Biochemist: What surface does this minibinder cover on its target, a DUF1433 domain-containing protein from Staphylococcus?

The target is MKHDEKQKESIIIYMKYNVKDYKEIKFEEHKENSLDGFVITGFINNDKTNTFSAHMWSEDDYQFEYLSTYSGYIAKNMPENPKSVSEIKKEQSNKEDKKKDD

The starting binder is SEPLYVHVVVRVNGELHPVRSELIFDEKAGSYRLEPTRPVSDEVLEAVRNAYTPEELKEMYEEMERARAQ

Computed backbone of the complex, before any changes:
Amino acid sequence: MKHDEKQKESIIIYMKYNVKDYKEIKFEEHKENSLDGFVITGFINNDKTNTFSAHMWSEDDYQFEYLSTYSGYIAKNMPENPKSVSEIKKEQSNKEDKKKDD
Amino acid sequence: SEPLYVHVVVRVNGELHPVRSELIFDEKAGSYRLEPTRPVSDEVLEAVRNAYTPEELKEMYEEMERARAQ
């Protein structure tokens, strides 16, 4: 679906910034959730034990901001207070402005 | 199997509180619940425990277990 590509890009941004050993991602399933919205699942670093689930909820306007459910391997390599996709984008924009001023 | 974690963002007193929580099956209640991985205030704890219904938590657990089995 077209909407998946935007959310997959956001998931990649999140992983690159927040997960210390991040190297690569594989997306496995997109499933409509019987209760609400949809779910994208996958794993990182070519290791299925590094499993994640991203749930795009209607109350979040179906936008990915934080990883929803994840295994202990991801938890060990992610800070306790990870940054949202929006915060990452804002921080990157500020960095580019600062570099230009130099 | 290995523990599963849920990143929960709750609104308390107009402020957003992201809270890492463990997805636990409560055998006494016969349902899933979230337990923060570090101490939080009673208000934040209440918000975390009400962020998702037990049915939503069950779906989250099953999605992750299915993904692992693949």

Structural biologist: Mostly β-strands, with neighbouring loops and a little helix. Initially, binder Val9 rests on target Tyr66 and binder Met64 on target Tyr70, while binder Arg38 forms a salt bridge with target Glu80. Every structure and binding outcome here is computed, and none is measured. Each trial is compared with the best design so far, the baseline.

Biochemist: Does Q70Y, at the binder's tip, leave affinity intact?

Structural biologist: Predicted affinity actually increases, so this becomes the baseline. Both glutamine and tyrosine only graze target Lys48, which explains little. Elsewhere, binder Glu63 gains hydrogen bonds to target Asn33 and Ser53 and contact with Val39, so the benefit may be indirect.

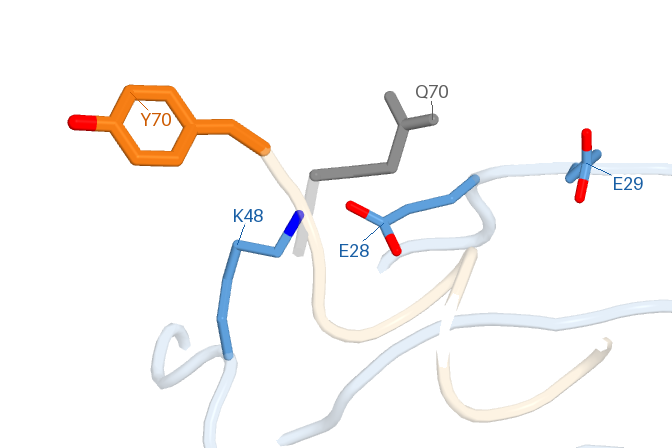
Q70Y near target Glu28, Glu29 and Lys48, with the old side chain gray, the new one orange and target residues blue. Here and below, any dashes link polar atoms that lie close in one sampled model; the text follows the consensus of the predictions, so the two can differ.

Biochemist: Is R20K with E56Q an upgrade or a downgrade?

Structural biologist: A predicted downgrade. Arg20, on the binder's second strand, hydrogen-bonds to target Tyr70 and the backbone of Ala75, Met78 and Pro79. Lysine keeps the charge but merely brushes Tyr70 and Ala75. Binder position 56 touches target Trp57 either way, so I suspect the loss of arginine's branched hydrogen-bond donor, though the substitutions come together.

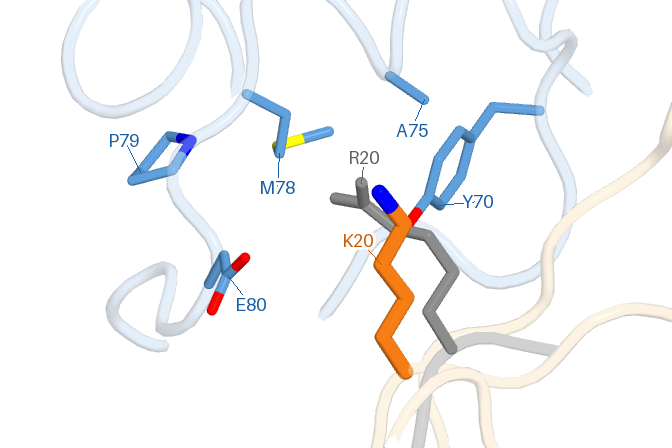
R20K beside target Tyr70, Ala75, Met78, Pro79 and Glu80.

Biochemist: How would you describe the impact of M64S with A69L?

Structural biologist: Most likely very negative: the binder gets no reliable predicted placement. Met64, on its second helix, lies across target Thr51, Phe52, Ser53, Thr69 and Tyr70, a patch serine is probably too short to cover. Binder Ala69 has no lasting contact, but leucine there could contribute to the damage.

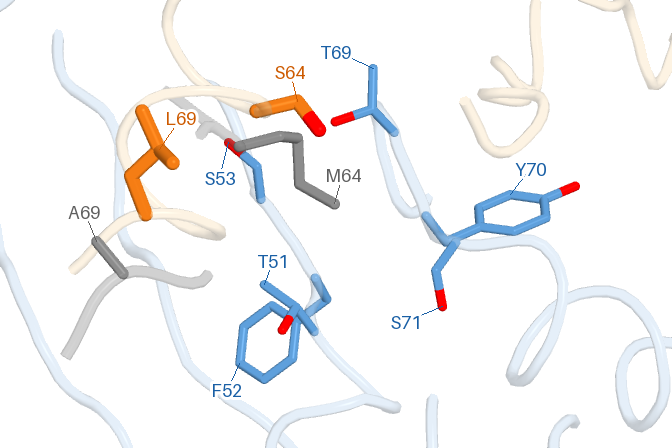
M64S and A69L, with target Thr51, Phe52, Ser53, Thr69 and Tyr70.

Biochemist: Would you categorise Y70W as enhancing, reducing or neutral for affinity?

Structural biologist: Neutral, by prediction. Binder Tyr70 only skims target Lys48, and the larger ring finds no consistent partner. Tyrosine stays.

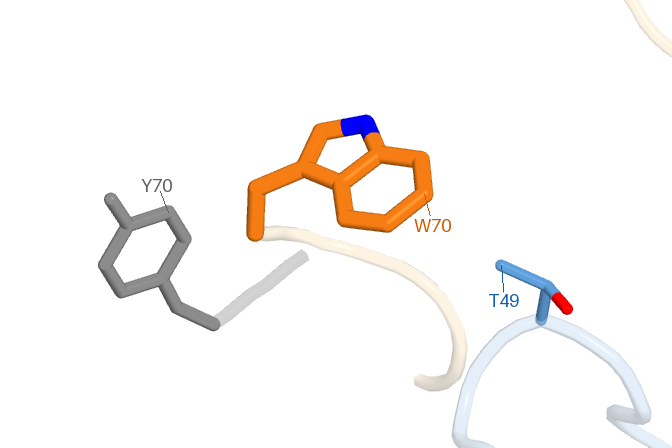
Y70W near target Thr49, with the old binder laid onto the new pose.

Biochemist: Does A69S cost us anything?

Structural biologist: No, predicted binding holds, and the baseline is unchanged. Neither residue engages the target from this helix position. The salt bridge to target Glu80 passes from binder Arg38 to Arg20, apparently an even trade.

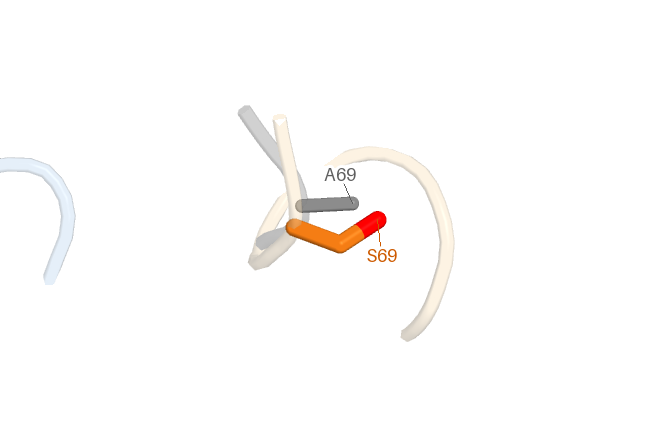
A69S, with no target residue close enough to draw.

Biochemist: Does affinity survive H7D, in the binder's first strand?

Structural biologist: It does better than that: predicted affinity rises, and we keep Asp7. Histidine leans on target Tyr66 and Pro82. Aspartate preserves the backbone hydrogen bond with target Ser68 and now touches and hydrogen-bonds to target Tyr70. Binder Pro18 takes over Tyr66 and Pro82, and binder Val6 meets target Thr69. A smaller hydrogen-bond acceptor may let the strands seat more closely.

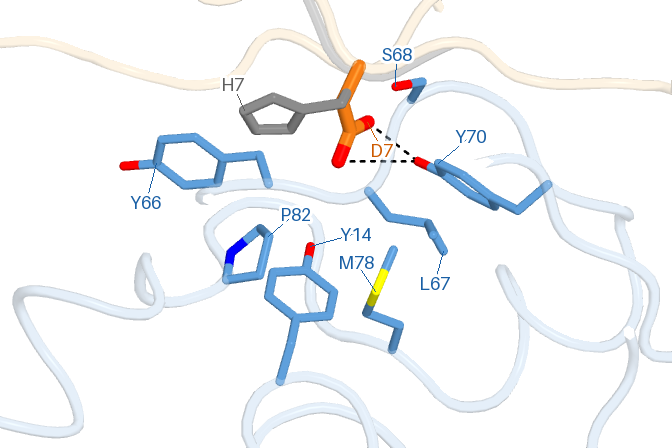
H7D among target Tyr66, Ser68, Tyr70 and Pro82.

Biochemist: Is E15K with A67V a step up or down?

Structural biologist: Neither; the prediction is a sideways move, so the baseline stands. Binder position 15 makes no lasting contact with either charge. On the helix, Val67 sits against target Glu28, Thr41 and Thr51, which alanine hardly reaches, but binder Glu59 loses its hydrogen bond to target Asn33.

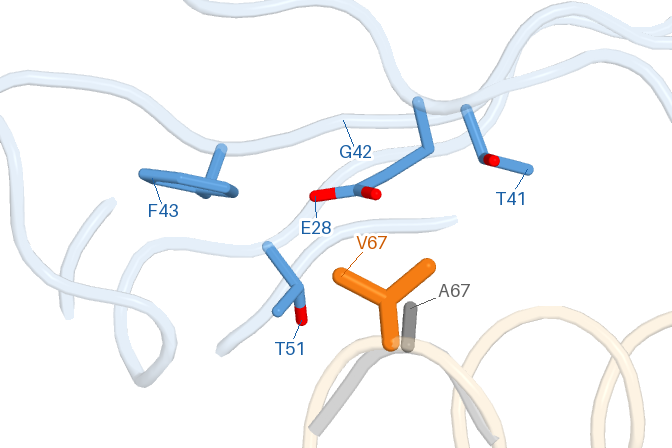
A67V beside target Glu28, Thr41, Phe43 and Thr51.

Biochemist: What is the impact of R20F with Y70Q?

Structural biologist: Strongly negative, most likely, with no dependable model of the complex. Phenylalanine cannot supply binder Arg20's side-chain hydrogen bonds, whereas binder Tyr70 has only glancing contact with target Glu28 and Lys48. That points toward position 20 without isolating it.

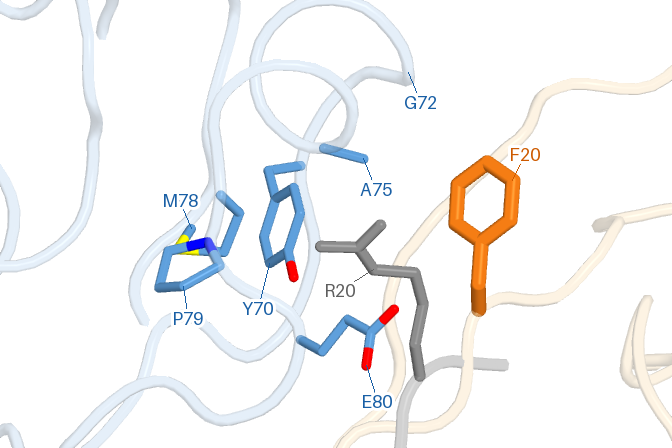
R20F with target Tyr70, Ala75, Met78, Pro79 and Glu80.

Biochemist: How would you categorise Y5E?

Structural biologist: As severely affinity-reducing in the prediction, which no longer settles on a convincing pose. Binder Tyr5 pairs its backbone with target Tyr70, strand to strand, and lies against that residue, Gly72 and Ala75. Glutamate could make the same backbone bond, so the likely problem is replacing a broad ring with a charge on an uncharged patch.

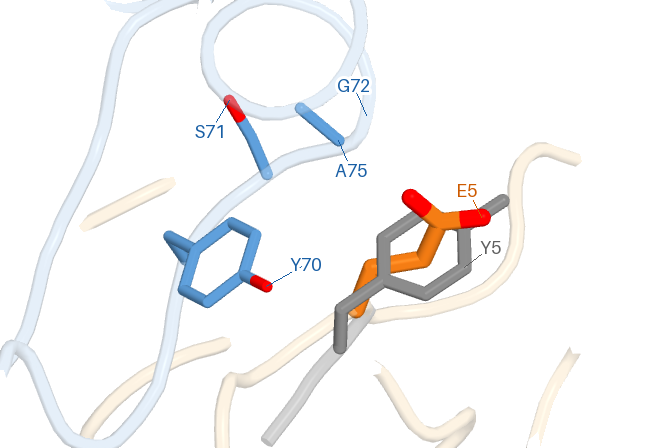
Y5E near target Tyr70, Gly72 and Ala75, with the variant laid onto the earlier design's pose.

Biochemist: Is there a price for K58R?

Structural biologist: None is predicted, nor any gain, so lysine stays. Neither side chain reaches the target consistently from the helix. Binder Glu59 again loses its bond to target Asn33, which seems dispensable.

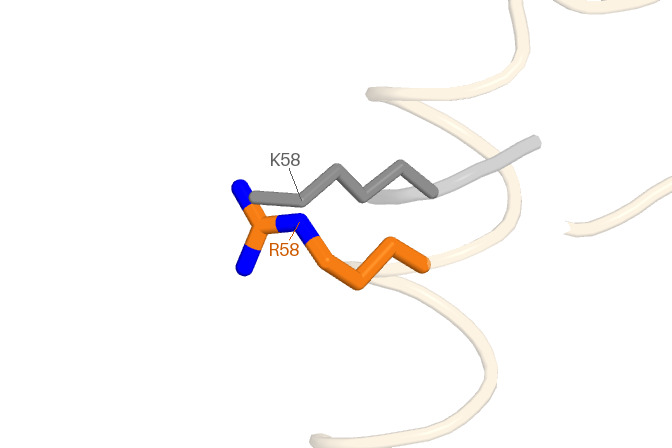
K58R, with no target residue near enough to show.

Biochemist: Does E65I leave affinity intact?

Structural biologist: Yes, predicted affinity is about the same, and we keep the baseline. This helix position has no stable target contact, whether charged or hydrophobic. Binder Glu63 gains a hydrogen bond to target His55, without evident benefit.

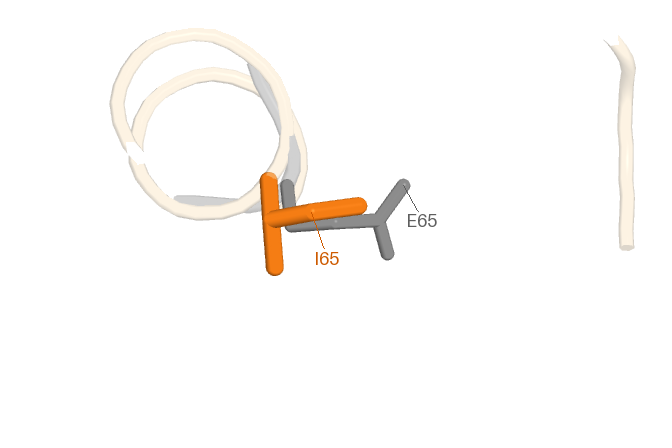
E65I, with no target residue within drawing distance.

Biochemist: Is A67V by itself an upgrade or a downgrade?

Structural biologist: Neither, as modelled, so alanine stays. Valine turns faint contacts with target Glu28 and Thr51 into firmer ones, while binder Met60 leaves target Trp57. Filling this space is apparently insufficient by itself.

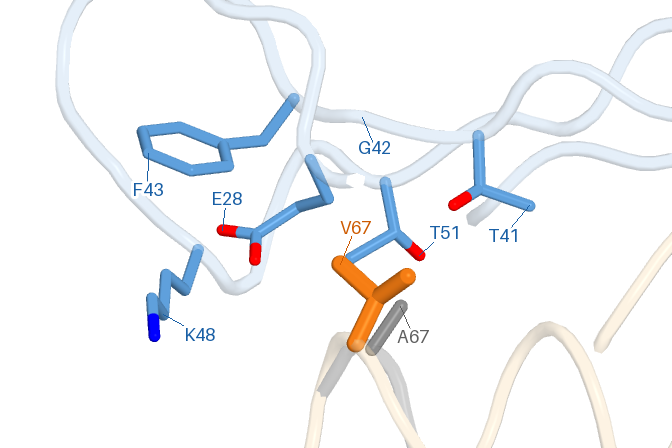
A67V with target Glu28, Thr41, Lys48 and Thr51.

Biochemist: How would you describe the effect of D7L with R20F?

Structural biologist: Very negative, most likely; the binder cannot be placed with any confidence. Binder Asp7 and Arg20 both hydrogen-bond to target Tyr70, and neither hydrophobic replacement can do that through its side chain. Their shares of the loss cannot be separated.

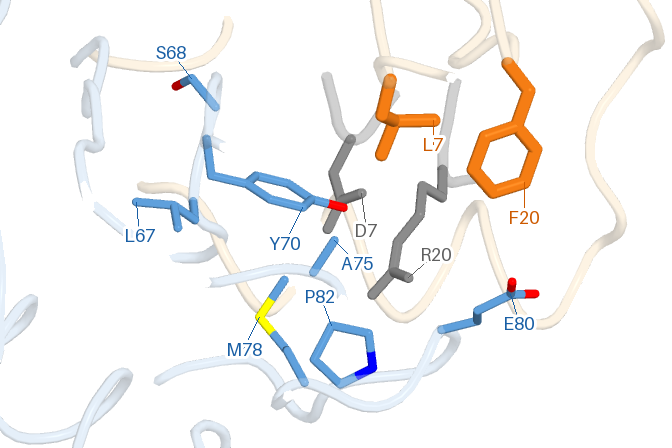
D7L and R20F near target Ser68, Tyr70, Ala75 and Glu80, with the variant laid onto the earlier design's pose.

Biochemist: Which category fits A67V with Y70Q?

Structural biologist: Affinity-enhancing, by prediction, and both enter the baseline. Val67 nestles against target Thr41 and Thr51. Binder Gln70 trades tyrosine's faint contacts for a hydrogen bond to target Glu29 and a backbone one to Lys48, although binder Arg68 leaves Thr51. Valine alone is neutral, so glutamine seems needed for the gain. Since tyrosine beats glutamine in the starting design, the preference probably depends on the surroundings, perhaps on Val67.

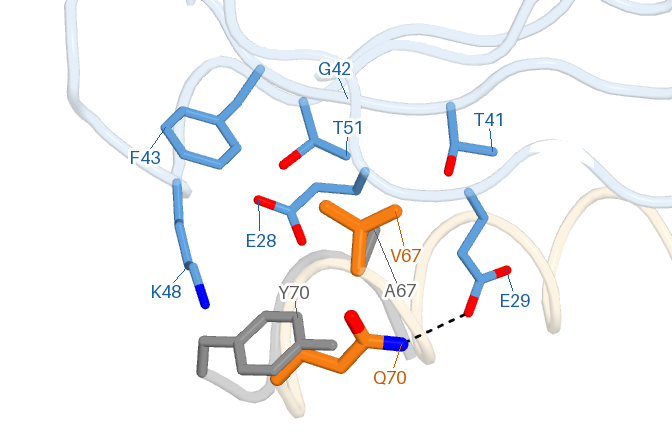
A67V and Y70Q with target Glu29, Thr41, Lys48 and Thr51.

Biochemist: Does R66G cost us any binding?

Structural biologist: No, it is predicted to hold, without improving, so Arg66 stays. From the binder's helix, it forms a salt bridge with target Glu29 but also sits near positively charged Lys31. Glycine removes both attraction and repulsion, which may roughly cancel.

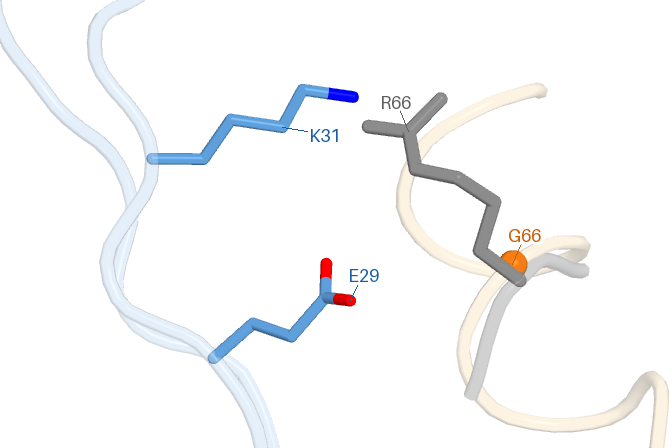
R66G beside target Glu29 and Lys31.

Biochemist: Is affinity preserved with R20W?

Structural biologist: No, predicted affinity drops sharply. Tryptophan touches target Gly72 and Ala75 but makes none of arginine's hydrogen bonds. The binder shifts, and its strand pairing slips: binder Asp7 replaces Tyr5 opposite target Tyr70, and binder Val9 pairs with target Ser68. This lone substitution suggests that Arg20 helps hold the strands in register.

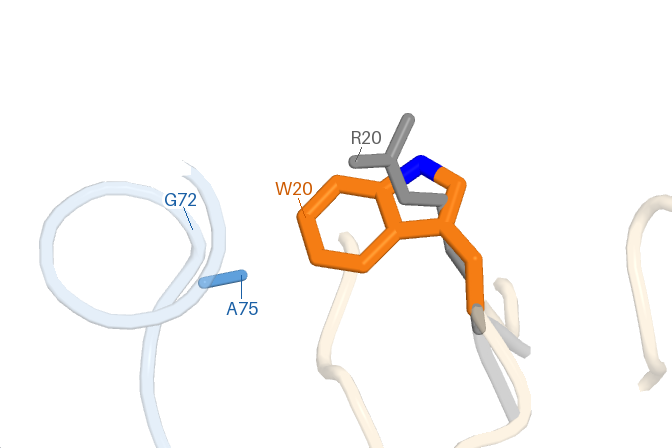
R20W near target Gly72 and Ala75, with the old binder laid onto the new pose.

Biochemist: Would you call E56L with E65Q an upgrade or a downgrade?

Structural biologist: A predicted upgrade, and both are carried forward. Binder Glu56 touches target Leu35 and Trp57; leucine keeps only Trp57, but a hydrophobic side chain plausibly suits that ring better. Position 65 still contacts nothing. Elsewhere, binder Arg68 regains target Thr51, and binder Glu63 swaps bonds to target Asn33 and Ser53 for one to His55. Leucine is the likelier contributor, but no trial isolates it.

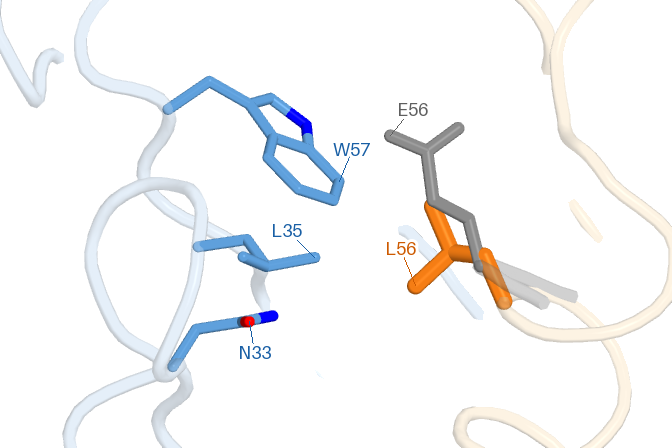
E56L with target Asn33, Leu35 and Trp57.

Biochemist: What impact do D7A and R20K have?

Structural biologist: A strongly negative one, most likely. Binder Ala7 keeps the backbone bond to target Ser68 but loses target Tyr70, and Lys20 again falls short of arginine's network. Binder Val6 also leaves target Thr69. The drop exceeds that of the earlier Lys20 variant, hinting that Asp7 matters too, though the baseline and accompanying substitution differ.

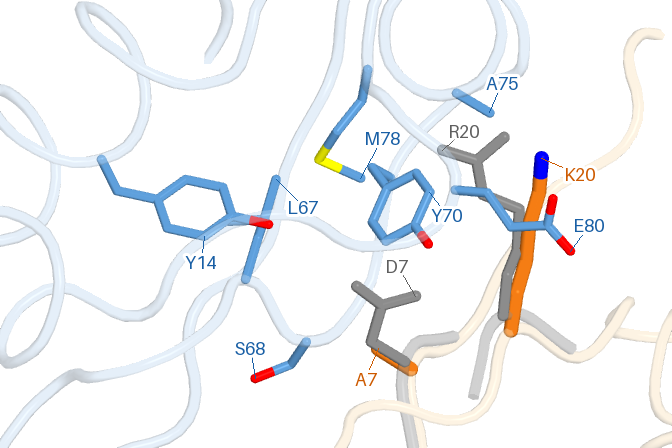
D7A and R20K with target Ser68, Tyr70, Ala75, Met78 and Glu80.

Biochemist: Which design is best overall?

Structural biologist: The one carrying H7D, E56L, E65Q and A67V, with position 70 back to glutamine. Its predicted binding is far better than the starting design's, and its interface is modelled with confidence.

Its sequence is SEPLYVDVVVRVNGELHPVRSELIFDEKAGSYRLEPTRPVSDEVLEAVRNAYTPELLKEMYEEMQRVRAQ

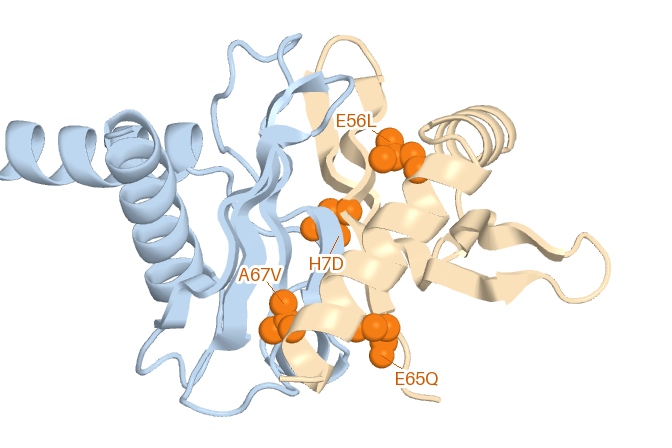
The final complex, with the target pale blue, the binder pale orange and side chains that differ from the start as orange spheres.

Biochemist: So what does this target want from a binder?

Structural biologist: The predictions favor a strand paired with target Ser68 and Tyr70. Along it, they prefer an aromatic ring at binder position 5, against target Gly72 and Ala75, and a small acceptor such as Asp7 bonding to target Tyr70. Next door they favor Arg20, which bonds to that same tyrosine and the backbone of target Ala75, Met78 and Pro79.

On the binder's helix, the support comes from paired substitutions. It favors a long hydrophobic Met64 over target Thr51, Phe52, Thr69 and Tyr70, Leu56 against target Trp57, and compact Val67 against target Thr41, Phe43 and Thr51, accompanied by polar Gln70. Binder positions 15, 58, 65, 66 and 69 look tolerant, though leucine at 69 remains suspect.

The predictions argue against glutamate at binder position 5 and, less directly, a short polar residue at 64 or a nonpolar one at 7. Most consistently, they disfavor replacing Arg20, whether with an aromatic ring or with lysine's matching charge.